# Tuning a nanobody against a cell wall assembly protein

The target is a cell wall assembly protein from Betaproteobacteria.

Target sequence: MPFDLNERYVAEAEAKLGAVLPASYRSAMMVANGGEIAVGAEDWFLYPILDQSDKRRIARTCNDIVAETKTQAEQANFPSHAVALGNNGAGDQLLFLRAGDAFEPSVYVWSHETGELTRVVVDFGRLERL

Starting nanobody, numbered sequentially along the chain: EVQLVESGGGLVQPGGSLRLSCAASGFTFSKYYMSWVRQAPGKGLEWIGRISTSGRAVYNPSLKSLVTISRDNSKNTLYLQMNSLRAEDTATYYCATVPTYLNPDAEIYWGQGTTVTVSS

In silico complex, binder last:
């Protein structure tokens, strides 16, 4: 079960990414940092935001959105202006796309096989946390 | 009994290099993601990086050019190579297991730490 998250660590992630994260996502992660989320008929695994407040939290959250985005950016078709939020266990990614100093609130699925982006919701808050 | 034992710490001059080791026993090392974390005296914990079961490492961006994480699954050993060391790298260095998405409730094991002192 995911832990809560102090806003300072959301701000630290935003600083590393160079853009602010959508408000509904920030709020959701502060209540439950990671876990599973329903996208259509599938359950997806959310990457946490890195929480360095103690040893247990570091170990549980070091698979964070910043580190995982850097891993995914090594793939040729991964959008350069994206942050990876989670995966479906098959390599596909949930993304936000950056516009200037902010990530847009729409959530996309990126196919690792084809590079196709599909908008799945206009706002993270519409997805069901599991 | 699960054990993680760090070694290789000590006194080193600025600009020097050290390789730390983390010897694992009591669990199937090759099935676990692993992490390095450090704590400078009087400071909070700082995540250094993690390494997948296949040896792919991801690093804290603040530390990326100075450290390399590797593992040898045949020896149940995790490594941290540190180069161009500075006084601010003085810390106790810990290895730890990392829960995965496929096993999010996995026990988190920590070593006791090895101390690195960077001083003239």
């Amino acid at each position: 079960m995911p832990f809560d998250l102090n806003e300072r660590y959301v701000a630290e992630a935003e600083a590393k990414l160079g853009a602010v994260l959508p408000a509904s996502y920030r709020s959701a992660m502060m209540v439950a940092n990671g876990g599973e989320i329903a996208v259509g008929a599938e359950d997806w695994f959310l990457y946490p935001i890195l929480d360095q407040s103690d040893k247990r939290r570091i170990a549980r959250t070091c698979n964070d959105i910043v580190a995982e985005t850097k891993t995914q950016a090594e793939q040729a078709n991964f959008p350069s202006h994206a942050v990876a939020l989670g995966n479906n266990g098959a390599g596909d990614q949930l993304l936000f796309l950056r516009a200037g100093d902010a990530f847009e609130p729409s959530v996309y699925v990126w196919s690792h096989e084809t590079g196709e982006l599909t908008r799945v919701v206009v706002d993270f808050g519409r997805l069901e946390r599991l | 009994e699960v054990q993680l034992v760090e070694s290789g710490g000590g006194l080193v001059q600025p600009g020097g290099s050290l390789r730390l080791s983390c010897a694992a026993s009591g669990f199937t090392f090759s099935k676990y993601y692993m992490s390095w974390v450090r704590q400078a005296p009087g400071k909070g914990l700082e995540w250094i990086g993690r390494i997948s079961t296949s040896g792919r490492a991801v690093y804290n961006p603040s530390l990326k050019s100075l450290v390399t994480i590797s593992r040898d699954n045949s020896k149940n050993t995790l490594y941290l190579q540190m180069n161009s060391l500075r006084a601010e790298d003085t810390a106790t260095y810990y290895c730890a297991t990392v829960p995965t998405y496929l096993n999010p409730d996995a026990e988190i094991y920590w070593g006791q730490g090895t101390t690195v002192t960077v001083s003239s």

All structures and effects on binding below are computed predictions, presumably reasonable guesses but not measurements.

## 1. R50→Q/P104→K

The R50→Q/P104→K mutant is predicted to bind far less tightly than the starting design. Binder R50, in CDR2, rests against target C62, hydrogen-bonds to target N63 and forms a salt bridge with target E68, while binder P104, in CDR3, only grazes target R60.

The mutant cannot be placed reliably on the target. Neutral glutamine cannot keep the salt bridge, a plausible cause, though the lysine may also contribute. Neither substitution is kept.

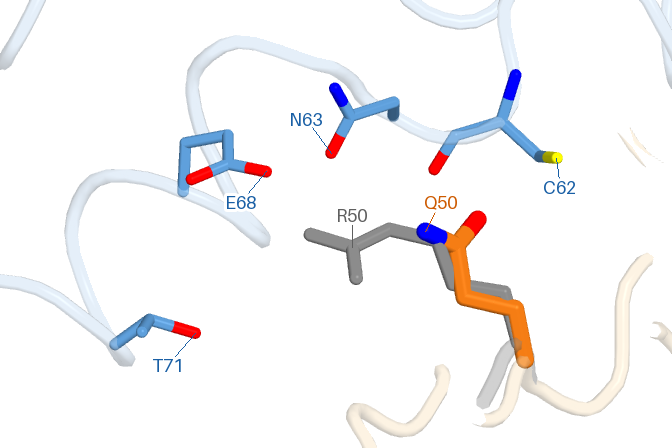
R50→Q beside target C62, N63, E68 and T71, with the old side chain in gray, the new one in orange and target residues in blue. Each close-up shows one of several predicted models, with close polar atoms joined by dashes; a bond that most other predictions lack is treated as absent in the text.

## 2. R50→L/Y101→I

With R50→L/Y101→I, predicted binding deteriorates relative to the starting design. Leucine offers neither the charge nor the hydrogen bonding of R50, and isoleucine removes the CDR3 ring that lies against target F45. No dependable complex emerges, and either loss could be responsible. The starting design stays.

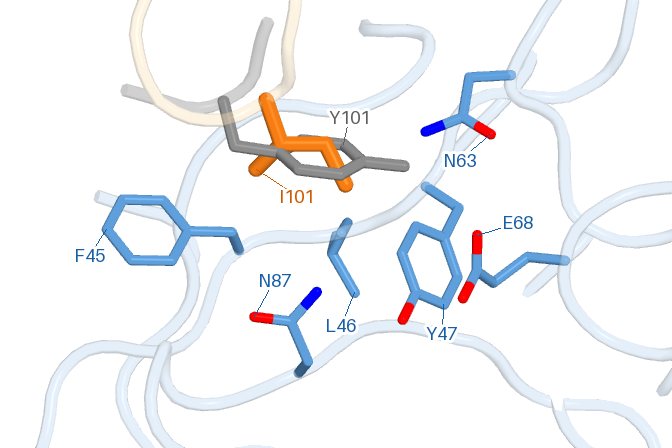
Y101→I among target F45, L46, Y47, N63, E68 and N87.

## 3. L102→P/I108→P

When L102→P/I108→P is introduced, the modelled complex is tighter. Both positions are in CDR3. Position 102 has no persistent target contact before or after, and where I108 lies against target R56, A59 and R60, the proline here retains only A59.

Elsewhere, binder Y33 meets target N63, binder R50 hydrogen-bonds to target T71, and binder D105 reaches target M1. Binder K64 also no longer sits near the like charge of target K70. Proline restricts the backbone, so the pair may hold the loop in a more suitable shape, although neither can be credited alone. Both are carried forward.

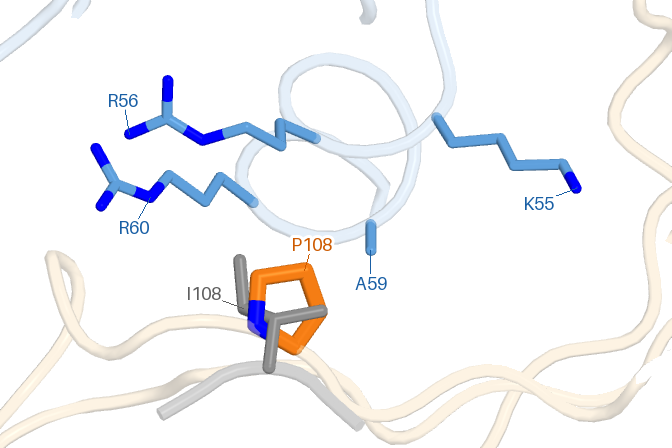
I108→P beside target K55, R56, A59 and R60.

## 4. R56→S

The binder's R56→S mutant is expected to bind more tightly than the best design so far. This CDR2 arginine forms a salt bridge with target E74, whereas serine makes no lasting contact, so the contacts do not explain the gain. An exposed salt bridge can be worth little once the costs of shedding water and immobilizing a long side chain are paid, which may apply here. S56 is kept.

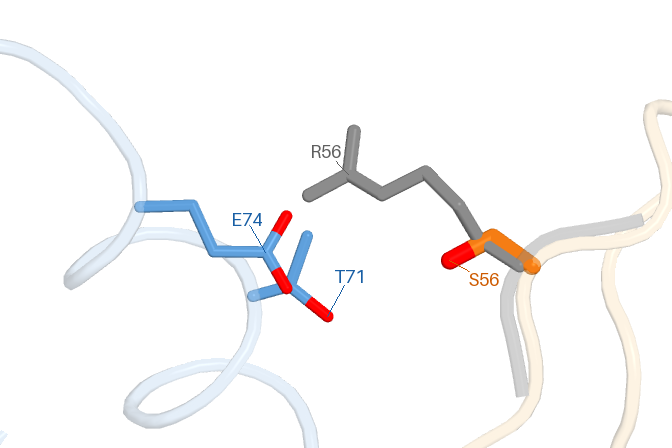
Binder R56→S with target T71 and E74.

## 5. T97→F/P99→S

With T97→F/P99→S, computed binding falls far below that of the best design so far. Near the start of CDR3, T97 brushes target A59 and P99 rests on target R60. The mutant has no trustworthy placement. A bulky ring might distort the base of the loop, or losing proline might loosen it, and this pair cannot separate those ideas. Both are dropped.

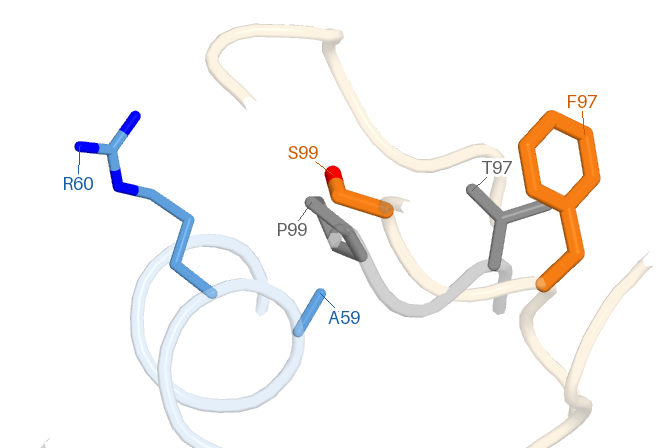
T97→F/P99→S beside target A59 and R60.

## 6. V98→I

When V98→I is introduced, the predicted complex is much weaker. Either side chain at this CDR3 position lies against target C62, but the surroundings shift. Binder P99 gains contact with target A59, and the P104 backbone hydrogen-bonds to target R60. Meanwhile binder P61, T100 and P108 lose their respective contacts with target K16, N63 and R60.

Isoleucine is only one carbon larger, which suggests a closely fitted site where extra volume displaces the neighbors. V98 stays.

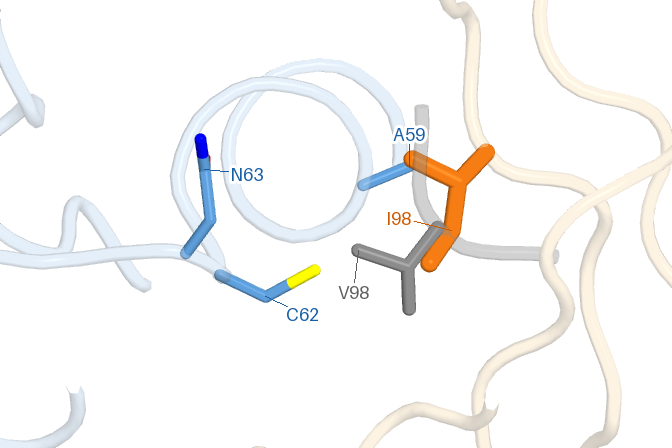
V98→I beside target A59, C62 and N63.

## 7. P104→V

The P104→V mutant is predicted to bind about as tightly as the best design so far. Proline and valine each just skim target R60, so exchanging these small nonpolar residues appears to matter little. With no gain, P104 is retained.

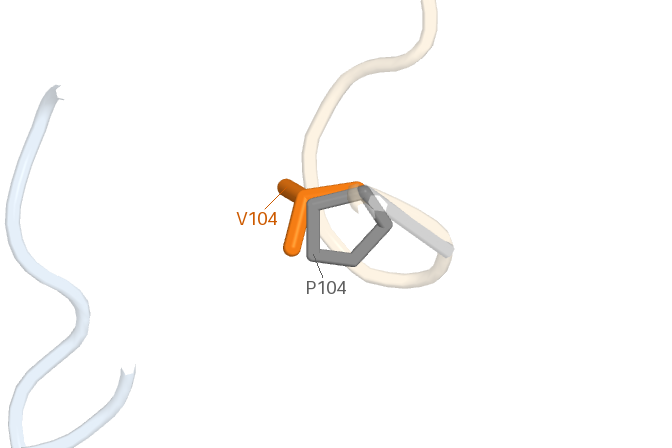
P104→V, with no target residue near enough to be drawn.

## 8. Y101→H

With Y101→H, modelled binding deteriorates sharply. The tyrosine sits against target F45, while the smaller, more polar histidine hardly reaches it. Binder T100 also loses contact with target N63. In this version of the loop, aromatic packing at position 101 seems to help seat CDR3. The mutant is set aside.

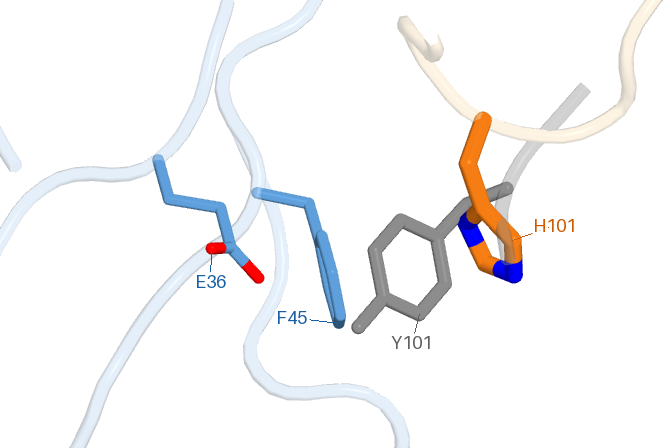
Y101→H with target E36 and F45.

## 9. V98→A/P108→L

When V98→A/P108→L is introduced, the computed complex is weaker. Alanine only grazes target A59 and C62, giving up valine's packing on C62, while leucine covers target R56, A59 and R60, as P108 does by this stage.

Binder Y101 gains packing against target Y47 and N63 and a hydrogen bond to the latter. However, binder R50 loses its hydrogen bond to that asparagine, binder T100 pulls away from it, and binder D105 leaves target M1. An underfilled site at 98 is a reasonable reading, but so is a looser backbone at 108. Neither substitution is kept.

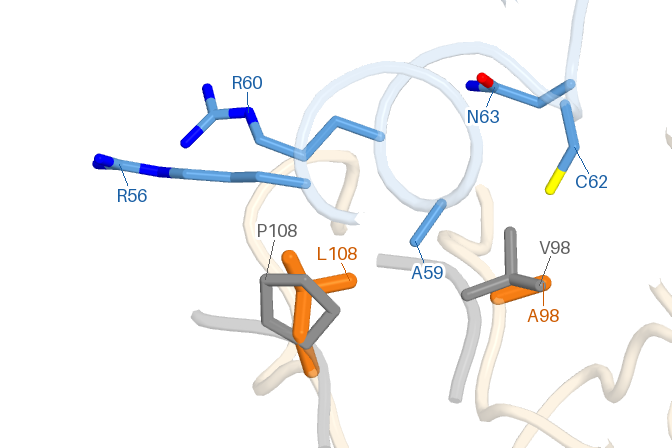
V98→A/P108→L beside target R56, A59, R60, C62 and N63.

## 10. A106→Y

The A106→Y mutant is expected to bind more tightly than the best design so far. This CDR3 position goes from a glancing contact with target R60 to a hydrogen bond. The bond uses the binder's backbone, so tyrosine probably helps by positioning the loop.

Binder R50 gains a hydrogen bond to the backbone of target C62 and packing against target N63, and framework W47 reaches target A67. Binder V58, P61 and P99 give up contacts with target A67, K16 and R60, respectively. Y106 is carried forward.

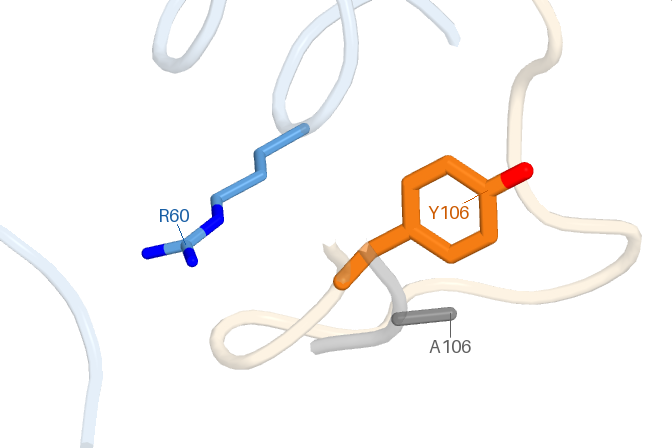
A106→Y beside target R60.

## 11. V98→F

With V98→F, predicted binding drops steeply. Valine now fits against target A59 and C62, whereas phenylalanine keeps only C62. Framework L45 gains contact with target I58, but binder P108 loses target R56. As with isoleucine, the likely problem is too much bulk for the space, and V98 stays.

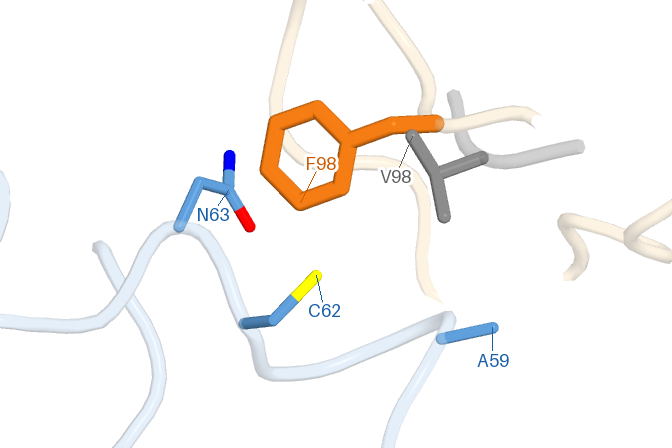
V98→F beside target A59, C62 and N63.

## 12. R50→H/Y106→W

When R50→H/Y106→W is introduced, the modelled complex is far weaker. Histidine is short and mostly neutral, a poor substitute for an arginine that engages target C62, N63 and E68. Tryptophan could also disturb the backbone hydrogen bond from position 106 to target R60, but the mutant's placement is too uncertain to tell.

Every mutant lacking R50 has fared worse, which points to the arginine, although each carries a second substitution. This pair is discarded.

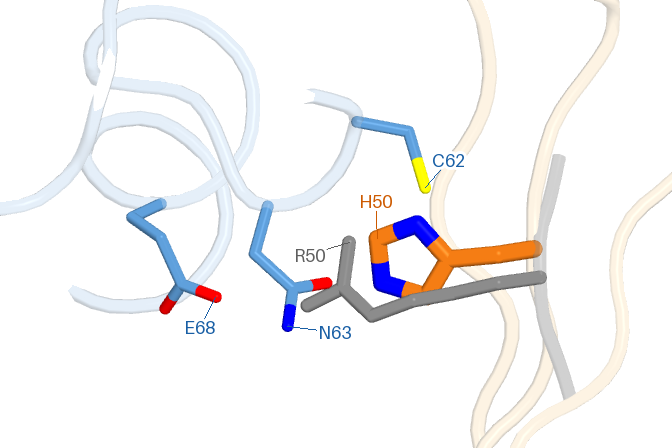
R50→H beside target C62, N63 and E68.

## 13. P102→R

The P102→R mutant is predicted to bind far less tightly than the best design so far. Proline lightly touches target F45, L46, Y47 and N63, while arginine instead hydrogen-bonds to the backbone of target G89.

Binder V58 and P99 regain target A67 and R60. However, the hydrogen bonds from binder R50 to target C62 and from binder Y106 to target R60 vanish, as does the contact of binder P104 with target P2. The new bond apparently cannot repay the disturbance to the loop, and P102 stays.

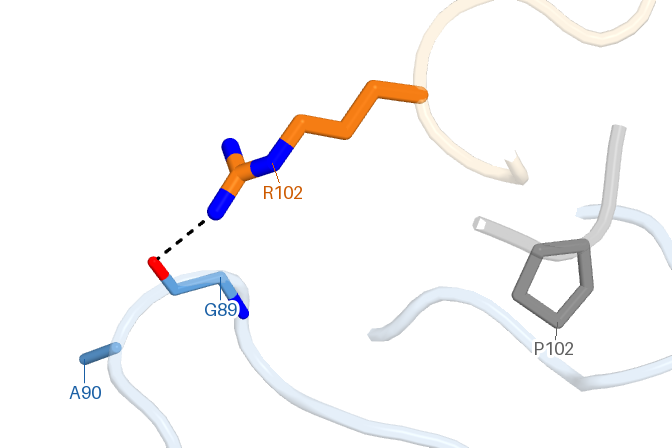
P102→R near target G89 and A90, with the earlier binder superimposed on the new pose.

## 14. T97→Y

With T97→Y, computed binding deteriorates greatly. Threonine makes only a marginal contact with target A59, and the mutant yields no reliable arrangement to inspect. Together with mutant 5, this suggests that the base of CDR3 cannot accommodate an aromatic ring here. T97 is retained.

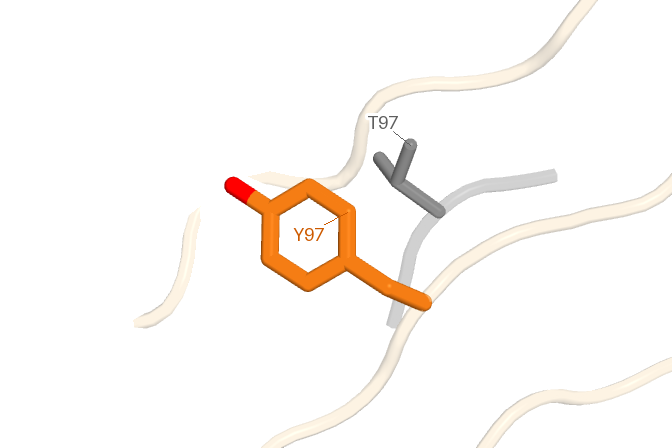
T97→Y, with no target residue close enough to appear.

## 15. M34→L/Y101→H

When M34→L/Y101→H is introduced, the predicted complex is tighter. Position 34, in CDR1, has no sustained target contact either way, and both residues at 101 merely brush target N63. Farther off, framework N60 gains a hydrogen bond to target K16, binder P61 settles against the same lysine, and binder V58 replaces W47 against target A67.

Compare mutant 8, where Y101→H alone is strongly disfavored. By now Y101 no longer lies against target F45, so replacing it may cost less. Leucine might also adjust how the loops are supported. The effects cannot be separated, and both substitutions are carried forward.

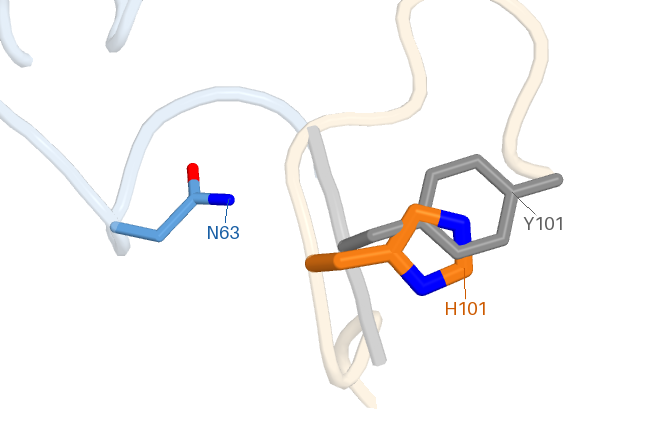
Y101→H beside target N63.

## 16. V58→I/P99→Y

The V58→I/P99→Y mutant is expected to bind much less tightly than the best design so far. Isoleucine preserves the CDR2 contact with target A67, and tyrosine turns a slight touch on target A59 into a hydrogen bond between backbones.

However, binder R50 loses its hydrogen bond to target C62 and its packing on target N63, and binder N60 loses its bond to target K16. Either larger side chain may push the binder out of register. Neither is kept.

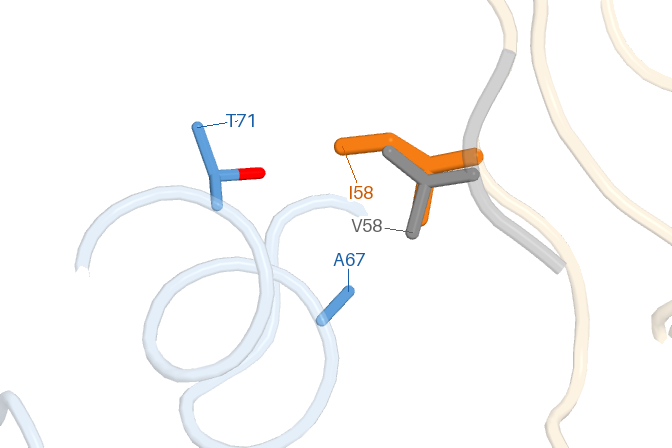
V58→I beside target A67 and T71.

## 17. E107→Q

With E107→Q, predicted binding holds about steady. This CDR3 glutamate forms salt bridges with target R56 and R60, whereas glutamine only skims the latter. As in mutant 4, a visible charge pair seems to contribute little overall, perhaps because water competes for it. E107 stays.

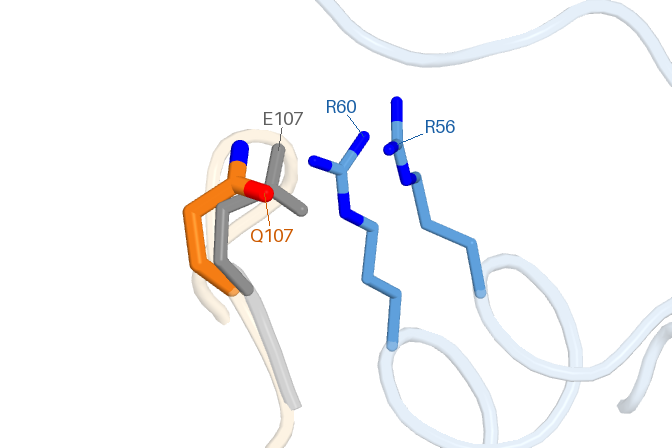
E107→Q beside target R56 and R60.

## 18. P102→K

When P102→K is introduced, the modelled complex is much weaker. Proline now nestles against target F45 and Y47, while lysine finds no stable partner. Binder P99 gains target A59 and R60, and framework W110 gains target A59. Against that, binder N60, P61 and V98 lose their respective contacts with target K16, V66 and A59.

Together with mutant 13, this suggests that a compact, rigid ring suits this aromatic patch better than a long, positively charged chain. P102 is retained.

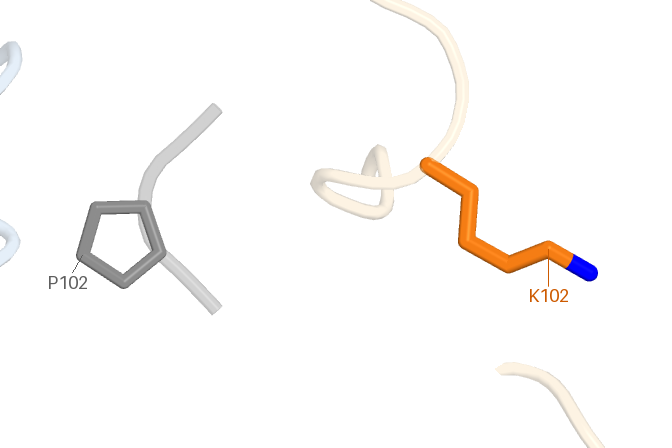
P102→K, with the earlier binder superimposed on the new pose and no target residue near enough to be drawn.

## What the predictions favor

The best design overall carries M34→L/R56→S/Y101→H/L102→P/A106→Y/I108→P. It is predicted to bind far better than the starting design, with a confidently modelled interface.

Final sequence: EVQLVESGGGLVQPGGSLRLSCAASGFTFSKYYLSWVRQAPGKGLEWIGRISTSGSAVYNPSLKSLVTISRDNSKNTLYLQMNSLRAEDTATYYCATVPTHPNPDYEPYWGQGTTVTVSS

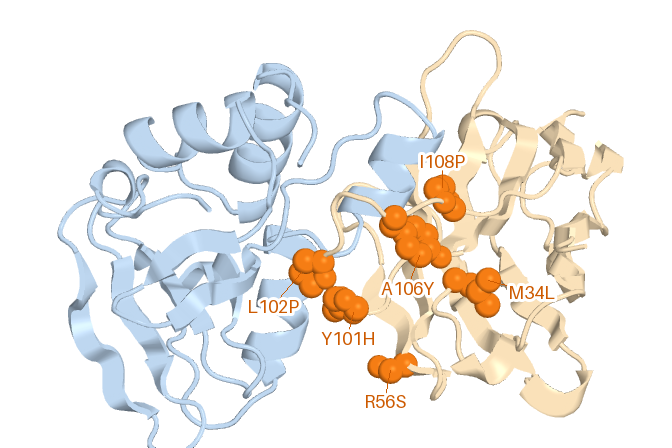
The whole final complex, with the target in pale blue, the binder in pale orange and side chains that differ from the start as orange spheres.

The predictions favor a binder that covers the target from L50 to E68 with both framework and loops. Hydrophobic and aromatic framework residues V37, L45, W47, Y94 and W110 lie over the patch around target K55 and I58, while binder N60 and P61 engage target K16. These positions are never varied, so their role rests on modelled contacts alone.

In the binder's loops, the evidence points to arginine at 50 for reaching target C62, N63 and E68, and to valine at 98 for a close fit against target A59 and C62. Prolines at 102 and 108 appear to shape CDR3, with the former meeting target F45 and Y47. Tyrosine at 106 supports a backbone hydrogen bond to target R60, and serine is preferred to arginine at binder position 56. Position 104 tolerates valine and 107 tolerates glutamine, while histidine at 101 is favored only in the later design, alongside L34.

The predictions argue against larger side chains at 98, aromatic rings at 97 and long positive side chains at 102. Replacing binder R50 or P99 also looks risky, although that evidence comes only from paired substitutions. Overall, they favor preserving the fit of CDR3 and the contacts of R50 over adding a hydrogen bond that disturbs them.